Client: The target is a bacterial HD-GYP domain-containing protein: METVRIQQEHAMQQVHVDNLRGNEVLGMPVVSSGNVILISEGTVLSEEYIKKLRELDIQDVYIRNNGADENRVYSIDETYSESKRNIENVLEKHIYKHNSDLQKVAVEAVRIMDSVIEKPEVVNGLTEIRNISTDMYSHCINVCSMSTILAIRLKMTETQVHDIAMGAILHDIGLKYIKVPYINVDVEDMSPKNQMEYKKHTIYGYSALQDETWLSDTAKDIILMHHEREDGNGYPFQNSRFRVSQEVKLVAVCDDFDAMISGIGRRKMKIYEAIEYIKVNAGIIYERSVASKLLKTMAVYPVGTRVLTSDGEIGVVEKQNSEAPERPVIKILKGADGHDYEKPDFKDLMKILTLFIVDTID

The starting design is an 84-residue minibinder: MWKEVAEEFKGEDFGLKDYLPAFEDAGPSAFVSILERAIKFNAKDEEKFETLERLLKYLREHPEVFDKEDAERLLERLRKKHAS

Predicted starting complex, target first:
């Protein structure tokens, strides 16, 4: 059994004030929301400065360390357009012919897995969703991509990664047999009859694939149980957290994340809202380690996103900070007073710890 | 027929009773396979064991719905897994 090695060296690390020794060098200035520098970058954080940080109610700071890796971003994008067409063609013919060409869908999982494994930014950077899923085919592709990335970051074996990619690409094929509307509708808001019908997609998908010898038992378990919950309130079996494999739990969190932003069995929501939902439900719906890895991997505000700051400014995300997915560098376009800036003003949220993004626009 | 099975298990909170009608479309081999996985994952849970045992006993008595040999084999497997 082998794990994927992860090389982790960062220019700075986030440290809780209570863990400071009094000899660290501040890597980012501590500033007020008005951009007044309270403690300068490069300051040695003596005991006197630690006391000041506590008096200011600052919980975390960034300190310098020896190594620096680049801020890498991996984008899940439309490079999979051919894969989507191939999957769609197979699934449309499958129902009519009653014949199993579903192995061709599995070929697309291998292509996605190979493209992810070849990218060094998968190991060390953030992942951005460039294209929100518009149908079940793009949904399966996105879940396959995200699940593969997370599996690699969790140092799962090559066999585990392969099983995850295979299960993920096929996990929702049972939706082809579902007649009730499920786009942009939370399952819990459906009538009890419609909820029951929708939930059958896991059984339909499993039934279509249960005899296939090219598909592992783990991949089949993903297809059957990707809606099981850590609290035992999922379906179809209502399994406790100790009865479901880690591979299933990983695909489950990736599936629910993409479903929330795309509106499959879910009311469509913004990326940052889906991230918050996962955060709140870690250890309840989602297994903690896979949820934590997703939260550290996914950019909360992709580059190009228009944002509203806690100071009432309007800006656009300029670049990511890989150590802090929720604290990018933003280019301020409009001040709190509503005036457009002639020259761009850039705010690095890793430097300005009292400034927050409160909403996205568009 | 599957309506009758679903009606028999009305009120059970195992998670399978609401899905039993879907198994008519899936065929009997898929139903056996799903029950094998349910046993694998749930035989140690006392409430789920009791529900699975009741379901398998019902299926054993209804060979028009479910192969009796499969029901007996699965019931034996369930009890063995529960005890281990």
């Amino acid at each position: 059994m082998e794990t994927v090695r992860i090389q982790q060296e960062h220019a700075m690390q986030q440290v809780h004030v209570d863990n400071l020794r009094g000899n660290e060098v501040l890597g980012m200035p501590v500033v007020s929301s008005g951009n007044v520098i309270l403690i300068s970058e490069g300051t040695v954080l003596s005991e006197e400065y630690i006391k000041k940080l506590r008096e200011l109610d600052i919980q975390d700071v960034y300190i310098r360390n020896n190594g620096a890796d680049e801020n890498r971003v991996y984008s899940i994008d439309e490079t999979y357009s051919e894969s989507k067409r191939n999957i769609e063609n197979v699934l449309e013919k499958h129902i009519y012919k009653h014949n199993s060409d579903l192995q061709k869908v599995a070929v697309e999982a291998v292509r996605i897995m190979d493209s992810v494994i070849e990218k060094p930014e998968v190991v060390n950077g953030l992942t951005e969703i460039r294209n929100i899923s518009t149908d079940m085919y793009s949904h399966c592709i996105n879940v396959c991509s995200m699940s593969t990335i997370l599996a690699i970051r969790l140092k799962m074996t090559e066999t585990q990664v392969h099983d995850i990619a295979m299960g993920a690409i096929l996990h929702d094929i049972g939706l082809k047999y579902i007649k009730v509307p499920y786009i942009n509708v939370d399952v819990e808001d459906m009538s009890p009859k419609n909820q029951m019908e929708y939930k059958k997609h896991t059984i339909y998908g499993y039934s279509a694939l249960q005899d296939e010898t090219w598909l592992s038992d783990t991949a089949k378990d993903i297809i059957l149980m990707h809606h099981e919950r850590e609290d035992g309130n999922g379906y179809p079996f209502q399994n406790s957290r100790f009865r479901v494999s880690q591979e299933v739990k990983l695909v489950a969190v990736c599936d629910d994340f993409d479903a929330m932003i795309s509106g499959i069995g879910r009311r469509k929501m913004k990326i940052y809202e889906a991230i918050e939902y996962i955060k709140v439900n870690a250890g309840i719906i989602y297994e903690r380690s896979v949820a934590s890895k997703l939260l550290k991997t996914m950019a909360v505000y992709p580059v190009g996103t228009r944002v509203l700051t806690s100071d009432g400014e309007i800006g656009v995300v300029e670049k990511q900070n890989s150590e802090a997915p929720e604290r990018p560098v933003i280019k301020i376009l409009k001040g709190a007073d509503g005036h457009d800036y002639e020259k761009p003003d850039f705010k690095d949220l890793m430097k300005i710890l009292t400034l927050f993004i409160v909403d996205t626009i568009d | 027929m599957w309506k009758e099975v679903a009606e028999e298990f009305k009120g059970e909170d195992f998670g399978l009773k609401d899905y039993l009608p879907a198994f008519e479309d899936a065929g009997p081999s898929a139903f056996v396979s799903i029950l094998e996985r349910a046993i694998k994952f749930n035989a140690k849970d006392e409430e789920k064991f009791e529900t699975l045992e009741r379901l398998l006993k019902y299926l054993r008595e209804h060979p028009e719905v479910f192969d009796k040999e499969d029901a007996e084999r699965l019931l034996e497997r369930l009890r063995k897994k529960h005890a281990s």

Where do they meet?

Consultant: On target helices and loops between Met196 and Val244; residues I mention with numbers up to 84 are the binder's. On the binder's second helix, Leu16 rests against Phe237, and Tyr19 against Lys199, Ile203, Tyr235 and Pro236. Its third helix sets Ile34 against Tyr206 and Phe237, while Arg37 forms salt bridges with Asp217 and Asp221. These structures and all the effects we discuss are computed predictions, with no binding measurements behind them.

Client: Rate binder phenylalanine 41 to leucine as positive, negative, or null for affinity.

Consultant: Negative, most likely, so the starting design remains the current lead. From the third helix, Phe41 reaches the target's Asp221, Met225 and Arg243. Leucine keeps only Arg243, and nearby Arg37 loses its hold on Tyr206 and Leu224. A shorter, branched side chain seems unable to span this patch.

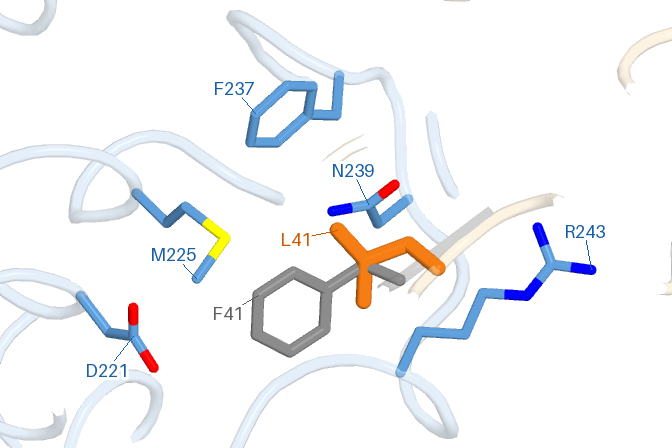
Phenylalanine 41 to leucine near Asp221, Met225 and Arg243, with the old side chain gray, the new one orange and target residues blue. Here and below, any dashes link polar atoms that lie close in one sampled model; a bond that most other predictions lack is treated as absent in the text.

Client: How does tyrosine 19 to arginine, with lysine 44 to arginine, alter recognition of the target?

Consultant: Predicted recognition worsens sharply. Tyr19 has a largely nonpolar seat, and the loop residue Lys44 touches target Arg243, but the mutant cannot be placed reliably. Trading an aromatic ring for a charge is my suspect, though neither mutation is tested alone.

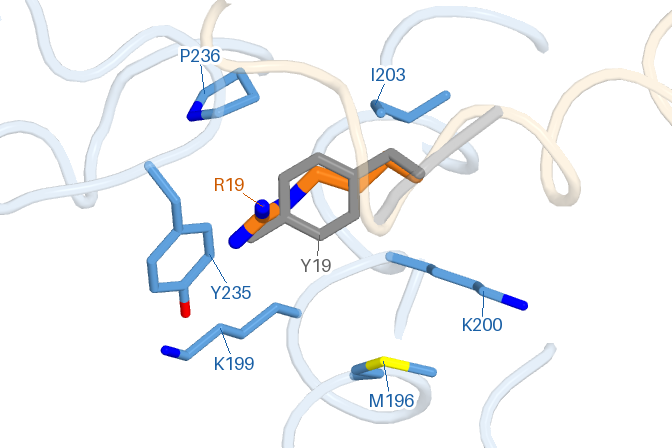
Tyrosine 19 to arginine, among target Lys199, Ile203, Tyr235 and Pro236.

Client: Say whether leucine 16 to lysine raises binding.

Consultant: It doesn't; it greatly lowers predicted binding. Leucine lies against target Phe237, whereas lysine leaves no dependable arrangement to inspect. That aromatic surface probably offers a charged group little compensation for shedding water.

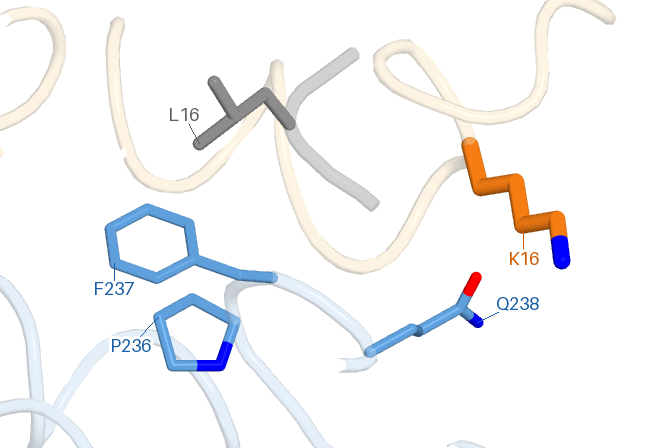
Leucine 16 to lysine, overlaid on the earlier design's pose beside target Pro236, Phe237 and Gln238.

Client: How would you rate lysine 48 to tyrosine for affinity?

Consultant: Positive, most likely, and this mutant becomes the current lead. Lys48, on the fourth helix, hydrogen-bonds to the target backbone at Phe237 and Gln238. Tyrosine keeps the Phe237 bond and lies against Phe237 and Asn239, plausibly benefiting from having both a ring and a hydroxyl. Leu16 also gains a backbone-to-backbone hydrogen bond with Pro236, although Lys44 leaves Arg243.

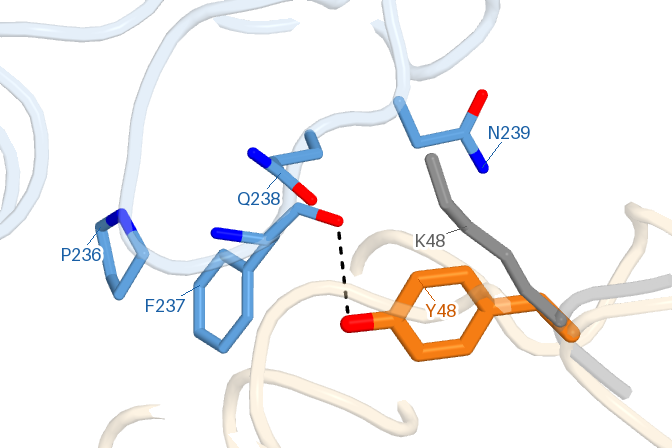
Lysine 48 to tyrosine, beside target Phe237, Gln238 and Asn239.

Client: What does alanine 22 to glutamine do to recognition?

Consultant: It becomes much worse in the model. Ala22, on the second helix, sits against target Lys200. Glutamine may be too long for that space, but the mutant's placement is too uncertain to confirm crowding.

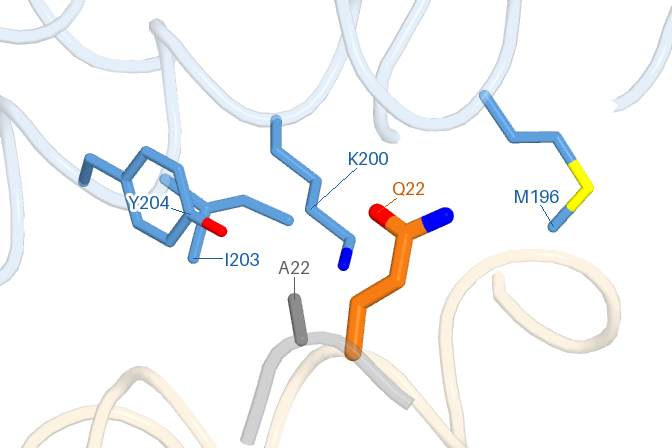
Alanine 22 to glutamine, near target Lys200, Ile203 and Tyr204.

Client: Does phenylalanine 41 to methionine raise binding?

Consultant: It doesn't; predicted binding is about flat, so Phe41 stays. In the current lead, the ring meets target Asp221, Met225 and Phe242. Methionine only grazes Asp221 and Phe242, and Tyr48 loses Phe237. New contacts from Asn42 to Phe242 and from Asp45 to Arg241 may compensate.

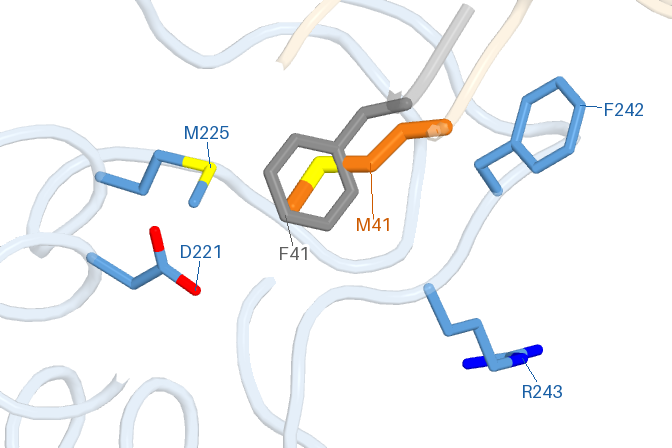
Phenylalanine 41 to methionine, with target Asp221, Met225 and Phe242.

Client: Is leucine 16 to valine positive, negative, or null for affinity?

Consultant: Negative, by the prediction. Valine loses both the Phe237 contact and the backbone bond to Pro236, although Gly15 picks up a hydrogen bond to target Gln238. Being nonpolar is apparently insufficient here without leucine's reach.

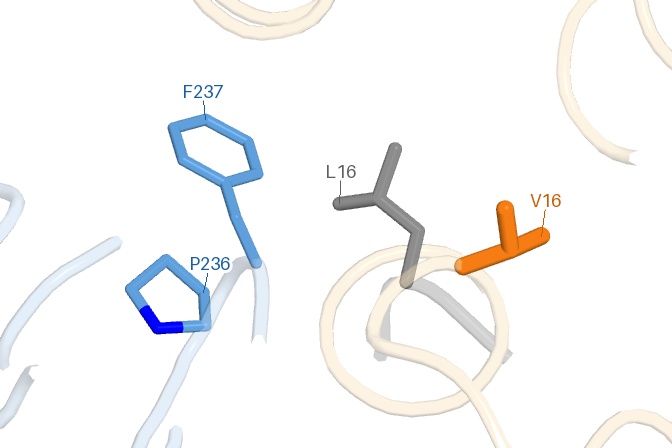
Leucine 16 to valine, next to target Pro236 and Phe237.

Client: How do alanine 30 to asparagine and isoleucine 34 to leucine together alter recognition?

Consultant: Modelled recognition deteriorates badly. Both positions face the target from the third helix, Ala30 against Ser207 and Ile34 against Ile203, Tyr206 and Phe237. The mutant has no trustworthy docked structure. Added bulk at 30, shifted branching at 34, or both could be responsible.

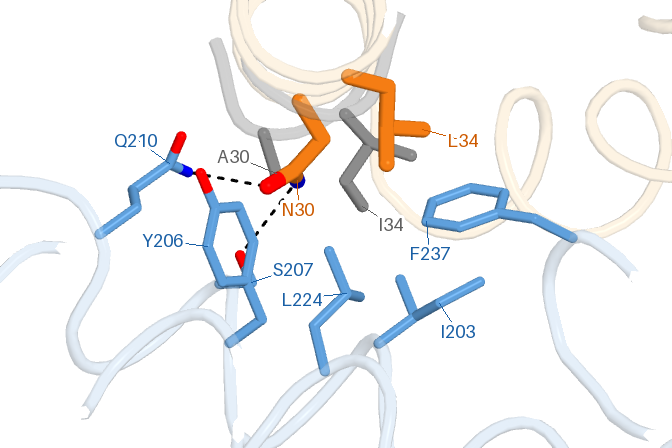
Alanine 30 to asparagine and isoleucine 34 to leucine, with target Ile203, Tyr206, Ser207 and Phe237.

Client: Tell me whether alanine 30 to histidine raises binding.

Consultant: No, computed binding falls steeply. Histidine still touches target Ser207 and adds a hydrogen bond to Gln210, while Ile34 loses Ile203. The ring may prop the helix away from the target, though these contacts hardly explain so large a drop.

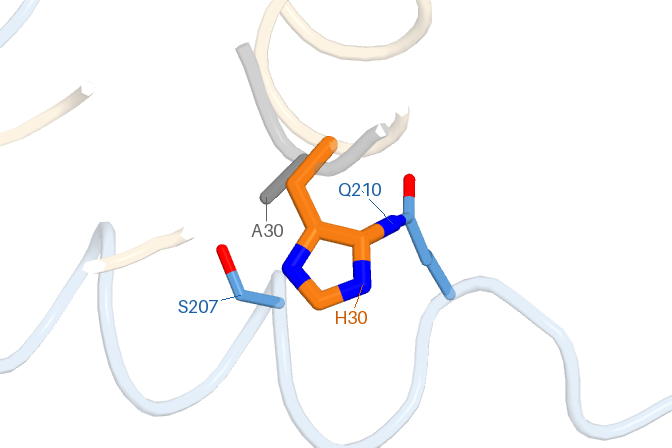
Alanine 30 to histidine, beside target Ser207 and Gln210.

Client: Rate aspartate 45 to histidine for affinity.

Consultant: Strongly negative, as predicted by the model. Asp45 sits in a binder loop against target Asn239, and with histidine the complex becomes uncertain. Its negative charge may suit this arginine-bearing target loop, or it may steady its own loop; the contacts don't settle it.

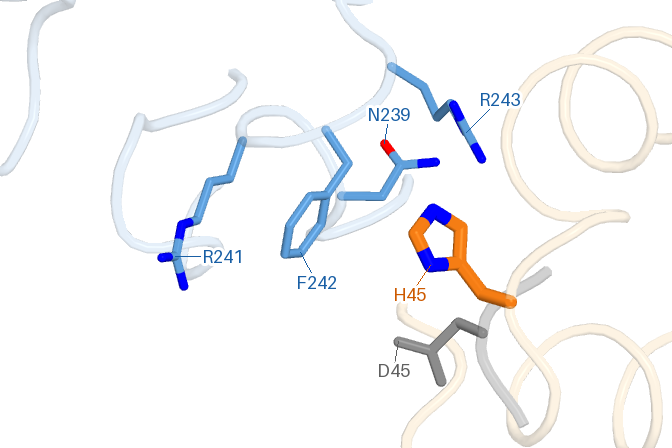
Aspartate 45 to histidine, near target Asn239, Arg241 and Arg243.

Client: How does recognition respond to phenylalanine 14 to leucine plus phenylalanine 41 to alanine?

Consultant: It is predicted to worsen. The loop residue Phe14 has no consistent target partner, while Phe41 covers Asp221, Met225 and Phe242. Both replacements merely brush Arg241. The binder shifts, gaining a salt bridge from Asp13 to Arg241 but losing Leu16's bond to Pro236 and Ile34's contact with Ile203. Removing the ring at 41 could drive this, but the two effects aren't separable.

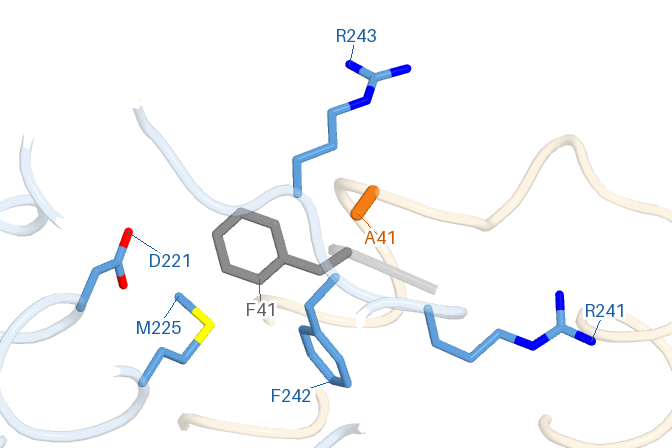
Phenylalanine 41 to alanine, with target Asp221, Met225, Arg241 and Phe242.

Client: Say whether serine 33 to tyrosine raises binding.

Consultant: It doesn't; expected binding is far lower. Ser33, on the third helix, hydrogen-bonds to target Tyr206. Tyrosine still touches that residue but bonds to Asp221 instead and reaches Lys220, while Arg37 loses its packing against Tyr206 and Leu224. The larger ring probably intrudes on the arginine's space.

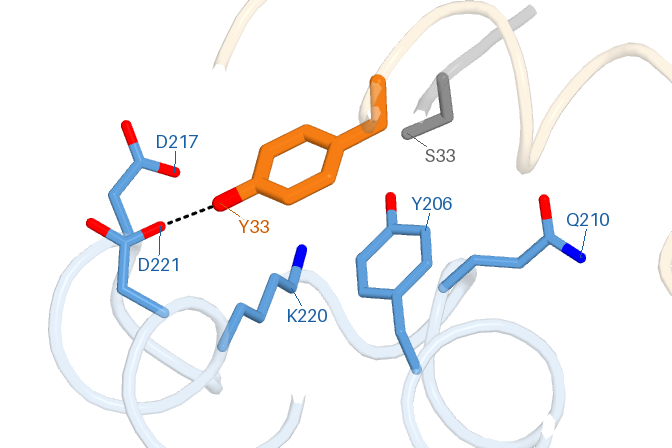
Serine 33 to tyrosine, among target Tyr206, Lys220 and Asp221.

Client: What is your affinity rating for alanine 26 to methionine with alanine 30 to serine?

Consultant: Positive, the model suggests, and both join Tyr48 in the current lead. The loop residue Ala26 scarcely reaches target Ser207, whereas methionine extends across Ile203, Tyr204 and Ser207. Ser30 adds a hydrogen bond to Ser207 with less bulk than asparagine or histidine. Either the wider nonpolar contact or the compact bond could help; neither is isolated.

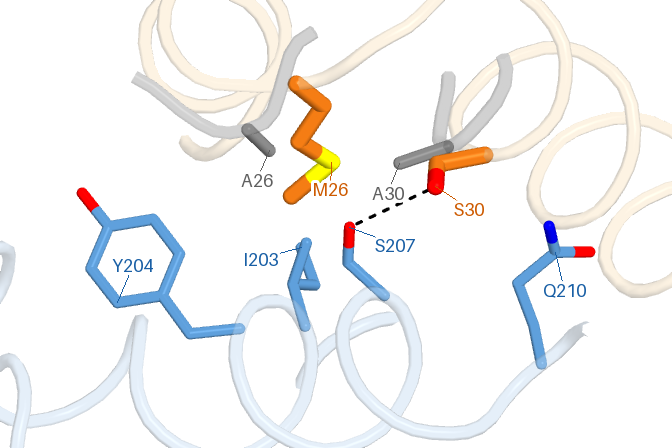
Alanine 26 to methionine and alanine 30 to serine, with target Ile203, Tyr204 and Ser207.

Client: How does tyrosine 19 to phenylalanine alter recognition?

Consultant: Predicted recognition improves, making this mutant the current lead. The ring keeps target Met196, Lys199, Ile203, Tyr235 and Pro236 and adds Lys200, though Met26 slips off Tyr204. Tyrosine's hydroxyl shows no hydrogen bond to the target, so removing it may make the ring easier to bury.

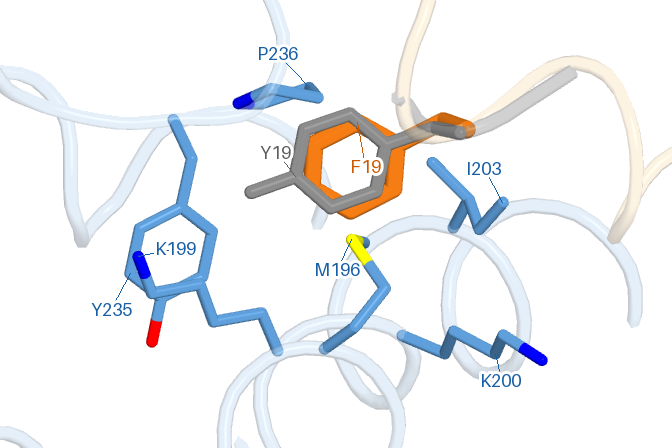
Tyrosine 19 to phenylalanine, among target Met196, Lys199, Lys200, Ile203, Tyr235 and Pro236.

Client: Which design comes out best overall?

Consultant: The one carrying Phe19, Met26, Ser30 and Tyr48. It ranks far above the start, with a confidently predicted interface: MWKEVAEEFKGEDFGLKDFLPAFEDMGPSSFVSILERAIKFNAKDEEYFETLERLLKYLREHPEVFDKEDAERLLERLRKKHAS

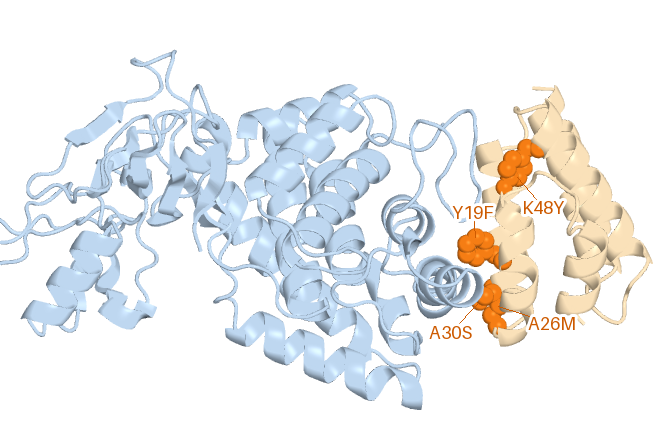
The whole final complex, with the target pale blue, the binder pale orange and side chains that differ from the start as orange spheres.

Client: So what does this target want from a binder?

Consultant: The predictions favor nonpolar cover for target Phe237 and Ile203: leucine at 16, phenylalanine at 19, isoleucine at 34 and a tyrosine at 48 that also bonds to the target backbone. Near Ser207, they favor methionine at 26 paired with serine at 30. They retain a small Ser33 bonded to Tyr206, Arg37 paired with Asp217 and Asp221, and Asp45, which now bonds to Ser240. Position 41 suits phenylalanine, with methionine about equal.

They disfavor lysine or valine at 16, leucine at 41, histidine at 45 and, on paired evidence only, arginine at 19 and alanine at 41. They also warn against bulky side chains at 22, 30 and 33, even where the added bulk brings a new hydrogen bond.